# An antibody against a BrnT family toxin

How can an antibody cover a surface that mixes exposed aromatic and aliphatic side chains with charges of both signs? This site on a BrnT family toxin poses that problem: burying nonpolar groups is favorable, but charged groups stripped of water need new partners.

The target sequence is: MNDYEWDESKRLSNVAKHRIDFAAVNEFEWETAHAEESDRYGEIRYAATGYIGSRLHRVIYTIRGDRKRIISIRKASPREMREYAQA

The starting antibody Fv is: VH: QVQLVESGGGVVQPGRSLRLSCAASGFTFSHYAMHWVRQAPGKGLEWVAIIYYRGGKKYYADSVKGRFTISRDNSKNTLHLQMNSLRAEDTAIYYCARPRFNDPVPHLKYLFGVWGQGTTVTVSS VL: QSVLTQPPSVSEAPRQRVTISCSGSSSNIGKNRVNWYQQFPGKAPKLLIYYNNQRPSGVSDRFSGSKSGTSASLAISGLQSEDEAYYYCAAYDSSSNTGVFGGGTKLTVL

In silico complex, binder last:
């Protein structure tokens, strides 16, 4: 079962902008992640902060059917790291 | 293909114990938080307990807290409910339930997409 | 005893439309998405509607849902005898970190 999908153009843009391939989401630790919902132009988006390897990352995604559609992945900001540690 | 099958129900006297099991198949069990939901005869649905993916977090309804223990064995794809100090009001069909999505957002964790057929527990003298 | 309030029963003639109401509070329906389950006698519940108004694959478009404030509604159009079942609303409750259900509504097709 394929858990993830994405637009190829957004994947390439994310690599250019953040130096992170969307494929890295396969290593994202969902069990310990903290996630929140946001609403943007009639589409529900989610933001999860969690580990890929030893570093916290911020993943923006939507849910389409049975899959997570990845919009962006970057390293977590200092504020996001503090919020993760306090929760 | 995705399937949950409960077992271990029976008739017991008040104050006694039972252990329920739920066998999971057709999906990666360790990727999902798992739940027990019960339904008393002629009554509605009542959420009982949740256990997180690796068993690190567990939460219970107030009505069972301190008496019931949820657990899982990811190597065997099984979920369990240890029910101690049983009372007449625990009489119900007990369902194993899985979320529709593998996601940490709380309201998605409580969106029950897959249900077993249930196992009946009767607590009576 | 149920956290969410539903009418105990509703009835309507075939091919007509019926609605089932569900009333909650700011900590459950007010903050969170509403789901609906269908349960036939002797059977397990089945997910019917999620995210207030989304249908899983295989659920007829005769079923629709809505939410306003702390209340939700399930509508069933073109009623058929096979729609006779119990219908439960459900939500996550942020104040208690629990799942909560309505008491269920028995639908009778006259």
């Amino acid at each position: 079962m394929n858990d993830y999908e994405w637009d190829e153009s957004k994947r390439l843009s994310n690599v250019a902008k953040h130096r992170i391939d969307f494929a890295a989401v396969n290593e994202f630790e969902w069990e310990t992640a903290h996630a929140e919902e946001s609403d943007r132009y009639g589409e529900i988006r989610y933001a999860a902060t969690g580990y890929i390897g030893s570093r916290l990352h911020r993943v923006i995604y939507t849910i389409r059917g049975d899959r997570k559609r990845i919009i962006s992945i970057r390293k977590a900001s200092p504020r996001e790291m503090r919020e993760y540690a306090q929760a | 293909q995705v399937q949950l099958v409960e077992s271990g129900g029976g008739v017991v006297q008040p104050g006694r114990s039972l252990r329920l099991s739920c066998a999971a198949s057709g999906f990666t069990f360790s990727h999902y938080a798992m739940h027990w939901v019960r339904q008393a005869p002629g009554k509605g649905l009542e959420w009982v307990a949740i256990i997180y993916y690796r068993g690190g977090k567990k939460y219970y309804a107030d009505s069972v807290k301190g008496r019931f223990t949820i657990s899982r064995d990811n190597s065997k794809n099984t979920l369990h409910l240890q029910m101690n100090s049983l009372r007449a009001e625990d009489t119900a069909i007990y369902y194993c339930a899985r979320p529709r999505f593998n996601d940490p957002v709380p309201h998605l964790k409580y969106l029950f997409g897959v249900w077993g057929q249930g196992t009946t527990v009767t607590v009576s003298s | 005893q149920s956290v969410l309030t539903q009418p105990p029963s509703v009835s309507e003639a075939p091919r007509q439309r019926v609605t089932i109401s569900c009333s909650g509070s700011s900590s459950n329906i007010g903050k969170n998405r509403v789901n609906w389950y269908q349960q036939f006698p002797g059977k397990a519940p089945k997910l019917l509607i999620y995210y207030n108004n989304q249908r899983p694959s295989g659920v007829s478009d005769r079923f629709s849902g809505s939410k306003s404030g702390t209340s939700a509604s399930l509508a069933i159009s073109g009623l058929q005898s096979e729609d006779e079942a119990y219908y439960y609303c459900a939500a996550y409750d942020s104040s208690s970190n629990t799942g909560v259900f309505g008491g269920g509504t028995k639908l009778t097709v006259l």

Residues are numbered sequentially along each chain, without an antibody numbering scheme. Antibody residues are marked heavy or light. All structures and effects here are computed predictions of the interface, not measurements.

At the start, heavy CDR-H3 lies across target W30 and strands bearing Y46, Y61, I63 and K68. CDR-H2 meets target E31, and the light chain reaches target E37, I44 and Y46. Each variant is built from, and compared with, the working design, meaning the best so far.

## Heavy D103→Q

What happens when heavy D103, in CDR-H3, becomes glutamine? The mutation is expected to reduce affinity. The aspartate forms a salt bridge with target K68, hydrogen-bonds to Y61, and rests against both and I63. With the longer, neutral glutamine, no reliable binding arrangement emerges, suggesting that this spot favors a short acid.

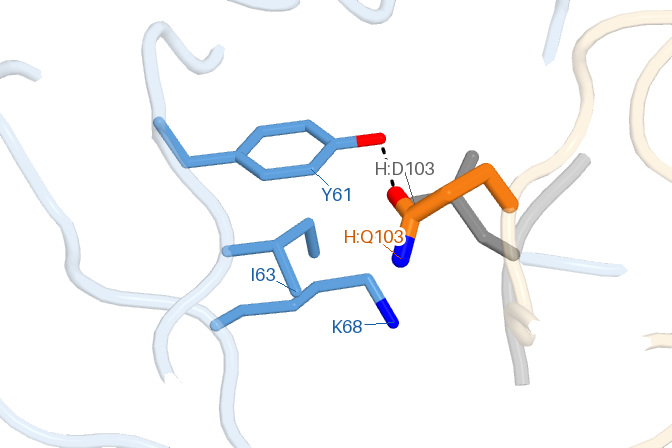
Heavy D103→Q near target Y61, I63 and K68, with the old side chain gray, the new one orange and target residues blue. The close-ups each come from a single predicted structure, whose polar contacts are dashed; the discussion ignores those that don't recur across predictions.

## Heavy P104→Y

How does tyrosine fare in place of heavy P104? This variant is expected to be a much weaker binder. Proline nestles against target W30 and A35, whereas the tyrosine variant cannot be placed with confidence. The large ring probably does not fit.

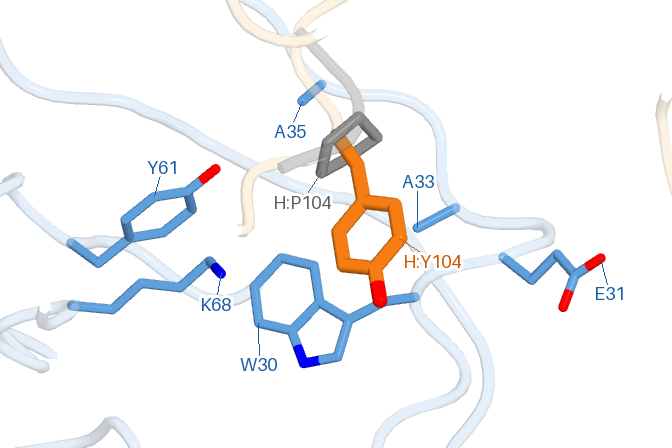
Heavy P104→Y with target W30, A33, A35 and Y61.

## Light Y51→R

What does arginine do at light Y51, in CDR-L2? Predicted affinity is essentially unchanged. Tyrosine leans on target I44 and hydrogen-bonds to Y46. Arginine keeps a bond to Y46 but gives up I44, while light R33 adds packing against target E37, perhaps compensating. The starting sequence remains the working design.

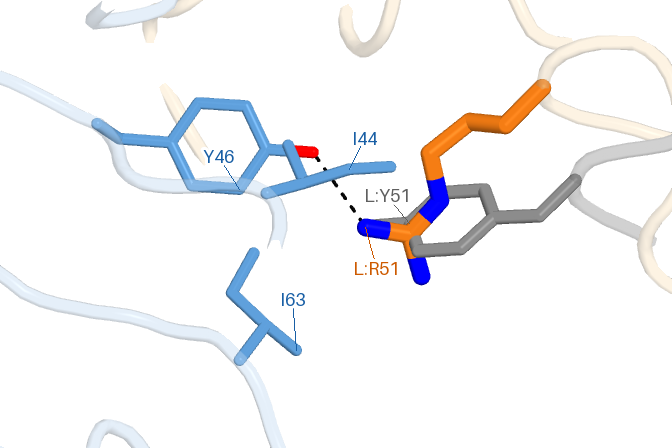
Light Y51→R with target I44, Y46 and I63.

## Heavy P104→V

And if heavy P104 becomes valine? The variant is expected to bind about as well, and is not kept. Valine retains the contact with target W30 but loses A35. Taken with the tyrosine result, this suggests that compact size matters more than proline's rigid ring.

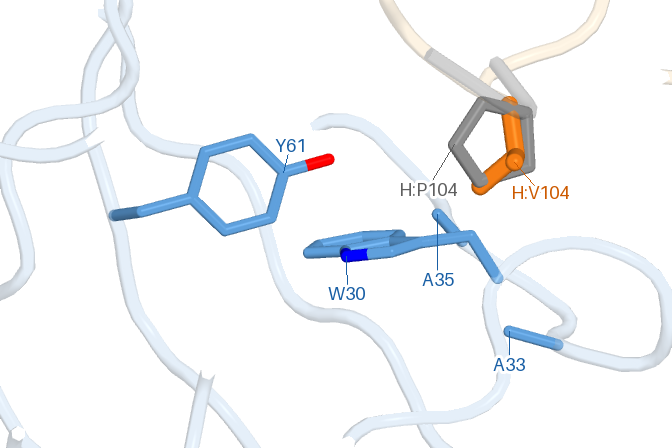
Heavy P104→V with target W30, A33, A35 and Y61.

## Heavy L108→N

What follows from putting asparagine at heavy L108, in CDR-H3? Little change in affinity is expected. Leucine's packing against target Y46 gives way to a hydrogen bond, as a tyrosine can offer either. Heavy G55 and K57 gain backbone hydrogen bonds to target E31, but heavy D103 loses its salt bridge to target K68. These changes may cancel, and leucine stays.

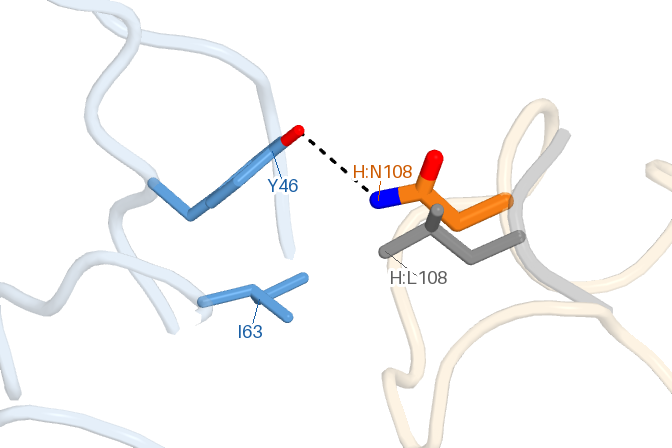
Heavy L108→N with target Y46 and I63.

## Heavy Y52→N

How does the design respond to asparagine at heavy Y52, in CDR-H2? The mutation is expected to enhance affinity, and it enters the working design. Tyrosine only grazes target E31, and asparagine has no persistent target contact. Removing bulk may help neighboring loops settle, but the contacts do not explain the gain.

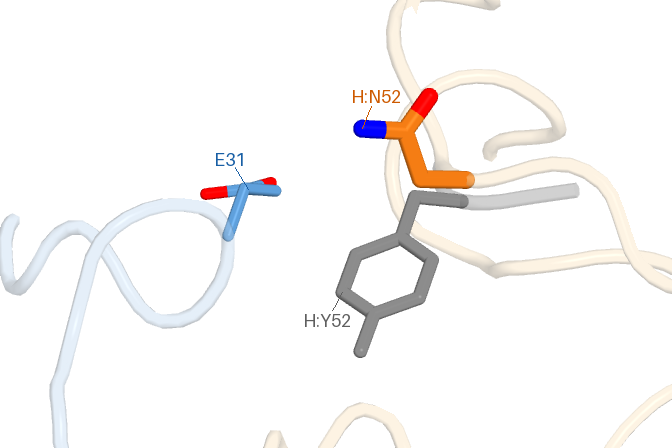
Heavy Y52→N with target E31.

## Light Y51→R alongside heavy N52

What does light Y51→R do in this new background? Now it is expected to give a weaker binder, so tyrosine stays. The antibody shifts, and arginine leaves target I44 and Y46 to form a salt bridge with E29, lie against the target's own Y51 and hydrogen-bond to the G53 backbone. Heavy V105 also loses target A35. The new polar contacts apparently cannot repay the displacement, and a mutation's effect can evidently depend on its background.

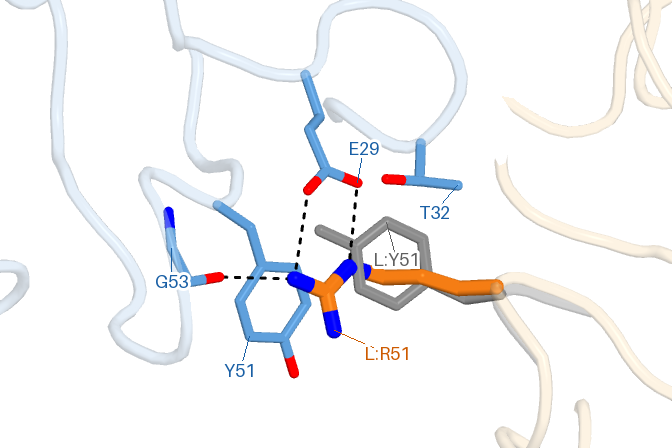
Light Y51→R with target E29, T32, Y51 and G53, the old binder overlaid on the new pose.

## Light Y50→N

What comes of asparagine at light Y50, a framework position just before CDR-L2? This variant is expected to be a much stronger binder and becomes the working design. Neither side chain holds a steady contact with the target. Elsewhere, heavy R100 now hydrogen-bonds to the target G65 backbone and lies against D66, while heavy H107 settles onto target Y46. Removing the ring plausibly lets CDR-H3 seat more closely.

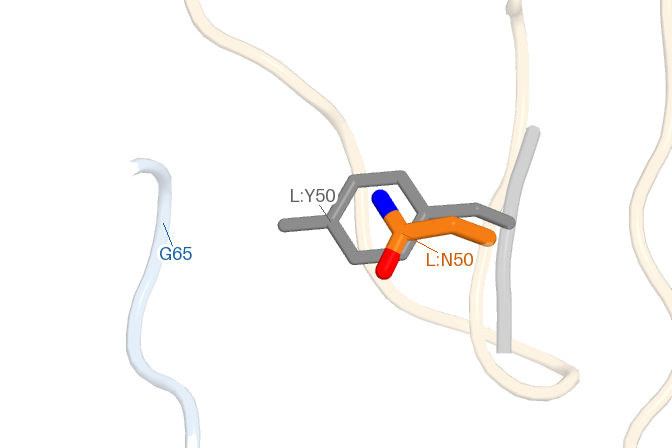
Light Y50→N with target G65.

## Heavy N102→G

What if heavy N102, in CDR-H3, is trimmed to glycine? Affinity is expected to fall sharply. Asparagine packs against target W30, and its backbone hydrogen-bonds with N2 and K68. Glycine keeps only the K68 bond, and the antibody moves. Heavy P104 picks up target W30, but heavy H31 loses target E31, and heavy R100 loses its G65 bond and D66 packing. The side chain probably helps hold the loop in register.

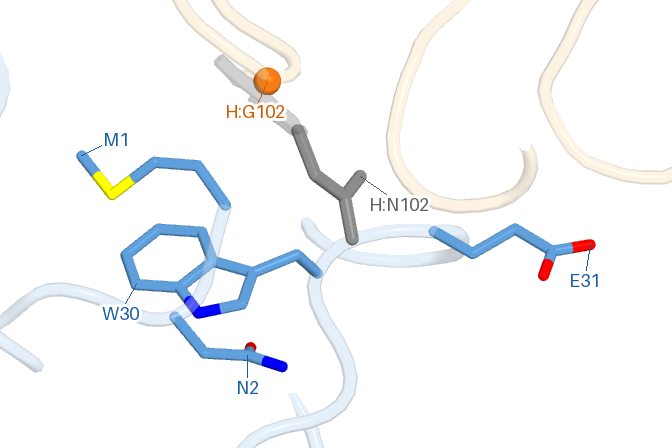
Heavy N102→G with target M1, N2, W30 and E31.

## Heavy N102→Y

How does tyrosine do at heavy N102? It too is expected to reduce affinity greatly. In place of asparagine's contacts with target N2, W30 and K68, no dependable complex is predicted. Glycine may be too small and flexible here, and tyrosine too bulky.

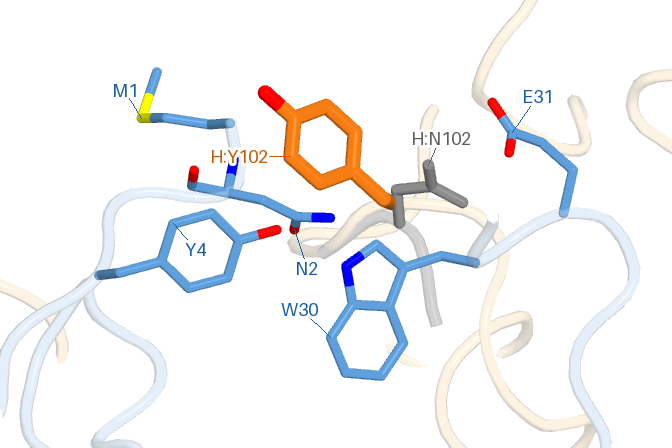
Heavy N102→Y with target M1, N2, Y4, W30 and E31, the variant overlaid on the earlier design's pose.

## Heavy R100→L

What is the effect of leucine at heavy R100, in CDR-H3? A stronger binder is expected, and the mutation is carried forward. Arginine hydrogen-bonds to the target G65 backbone and both packs and forms a salt bridge with D66. Leucine keeps only the packing, but light N50 and Q54 now hydrogen-bond to the G65 backbone. The shorter side chain may let the light chain take over, and an exposed salt bridge can be worth little.

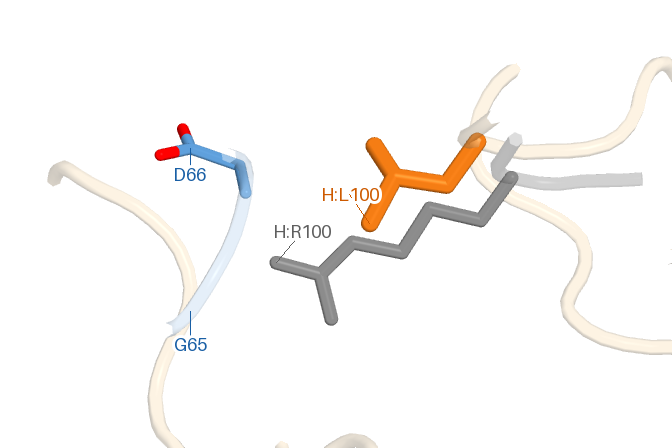
Heavy R100→L with target G65 and D66.

## Heavy L100→D

What about aspartate in place of heavy L100? The variant is expected to be a far weaker binder. Leucine's contact with target D66 disappears, and aspartate finds no lasting partner. As the antibody shifts, heavy H31 trades target E31 for the M1 backbone, heavy V105 gains target E36, and heavy N102 loses target N2 and W30. Repulsion from D66 is a likely cause, since both arginine and leucine sit beside it.

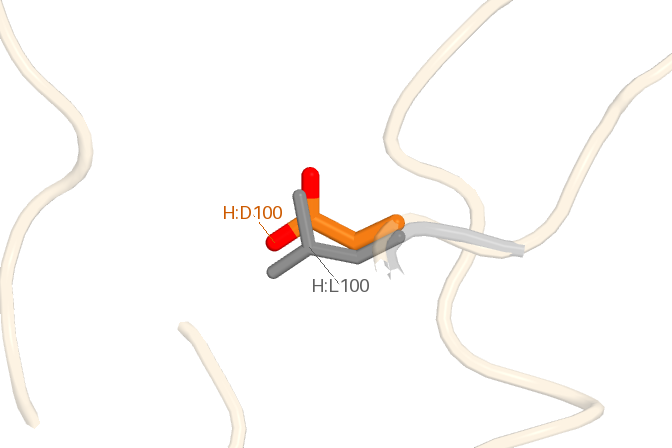
Heavy L100→D, the old binder overlaid on the new pose, with no target residue close enough to draw.

## Heavy Y53→S

What happens when heavy Y53, in CDR-H2, shrinks to serine? Expected affinity stays about level, and the working design stands. The ring rests on target E31 and T32, while serine merely brushes E31. Packing against these polar helix residues seems to contribute little.

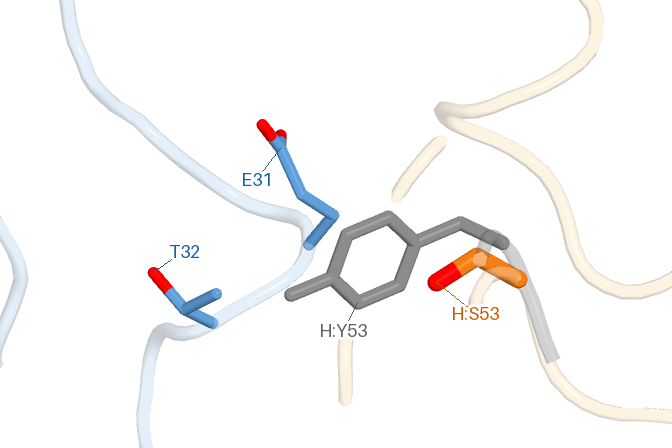
Heavy Y53→S with target E31 and T32.

## Light R33→L

How does leucine perform at light R33, in CDR-L1? It is expected to leave affinity much the same, and is not adopted. Arginine forms a salt bridge with target E37 and lies against I44; leucine only skims I44 and Y46. Light Y51 meanwhile moves its hydrogen bond from target Y46 to the I44 backbone. This salt bridge appears dispensable.

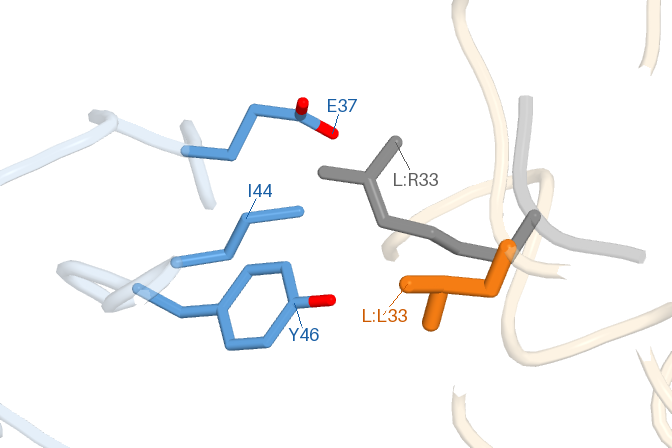
Light R33→L with target E37, I44 and Y46.

## Heavy S30→R

What does arginine bring to heavy S30, in CDR-H1? No appreciable change in affinity is expected, so serine remains. Neither residue consistently reaches the target, which probably leaves the added charge without a partner.

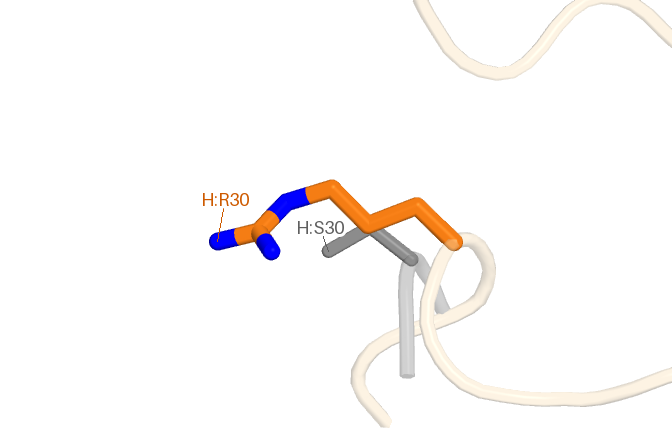
Heavy S30→R, with no target residue close enough to draw.

## Heavy D103→Y

What results from tyrosine at heavy D103? A large reduction in affinity is expected. Aspartate sits against target Y61 and K68, with a hydrogen bond to the former and a salt bridge to the latter, while tyrosine yields no trustworthy placement. Like glutamine, it is larger and uncharged, so size and charge cannot be separated as causes.

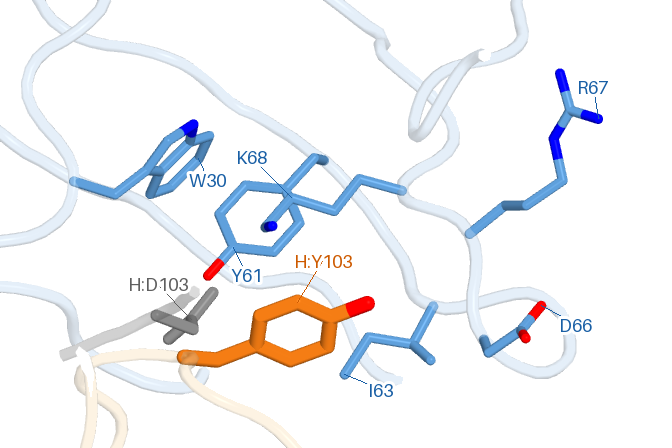
Heavy D103→Y with target W30, Y61, I63 and K68.

## The final design

The best design overall combines heavy Y52→N, light Y50→N and heavy R100→L. It has a confidently modelled interface and is expected to be a much stronger binder than the start.

Its sequence is: VH: QVQLVESGGGVVQPGRSLRLSCAASGFTFSHYAMHWVRQAPGKGLEWVAIINYRGGKKYYADSVKGRFTISRDNSKNTLHLQMNSLRAEDTAIYYCARPLFNDPVPHLKYLFGVWGQGTTVTVSS VL: QSVLTQPPSVSEAPRQRVTISCSGSSSNIGKNRVNWYQQFPGKAPKLLINYNNQRPSGVSDRFSGSKSGTSASLAISGLQSEDEAYYYCAAYDSSSNTGVFGGGTKLTVL

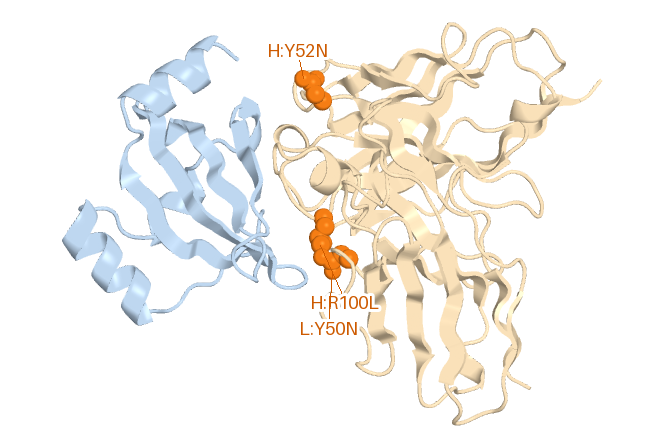
The final complex, with the target pale blue, the binder pale orange and side chains that differ from the start as orange spheres.

## What this target wants

The predictions favor an interface carried by CDR-H3. They prefer a short acid at heavy 103 facing target Y61 and K68, asparagine at heavy 102, and a compact nonpolar residue at heavy 104 against target W30. Heavy F101 covers target I63 and D66 through K68, and heavy V105 and H107 cover target Y46, although these positions are untested.

Around the target G65–D66 loop, the models favor leucine at heavy 100 and asparagine at light 50, with light N50 and Q54 bonding to the target backbone. Asparagine is also preferred to tyrosine at heavy 52, while tyrosine is the safer choice at light 51. Heavy 30, 53 and 108 and light 33 tolerate the substitutions tried.

The predictions argue against tyrosine at heavy 102 through 104, glycine at heavy 102, glutamine at heavy 103, and an acid at heavy 100 beside target D66.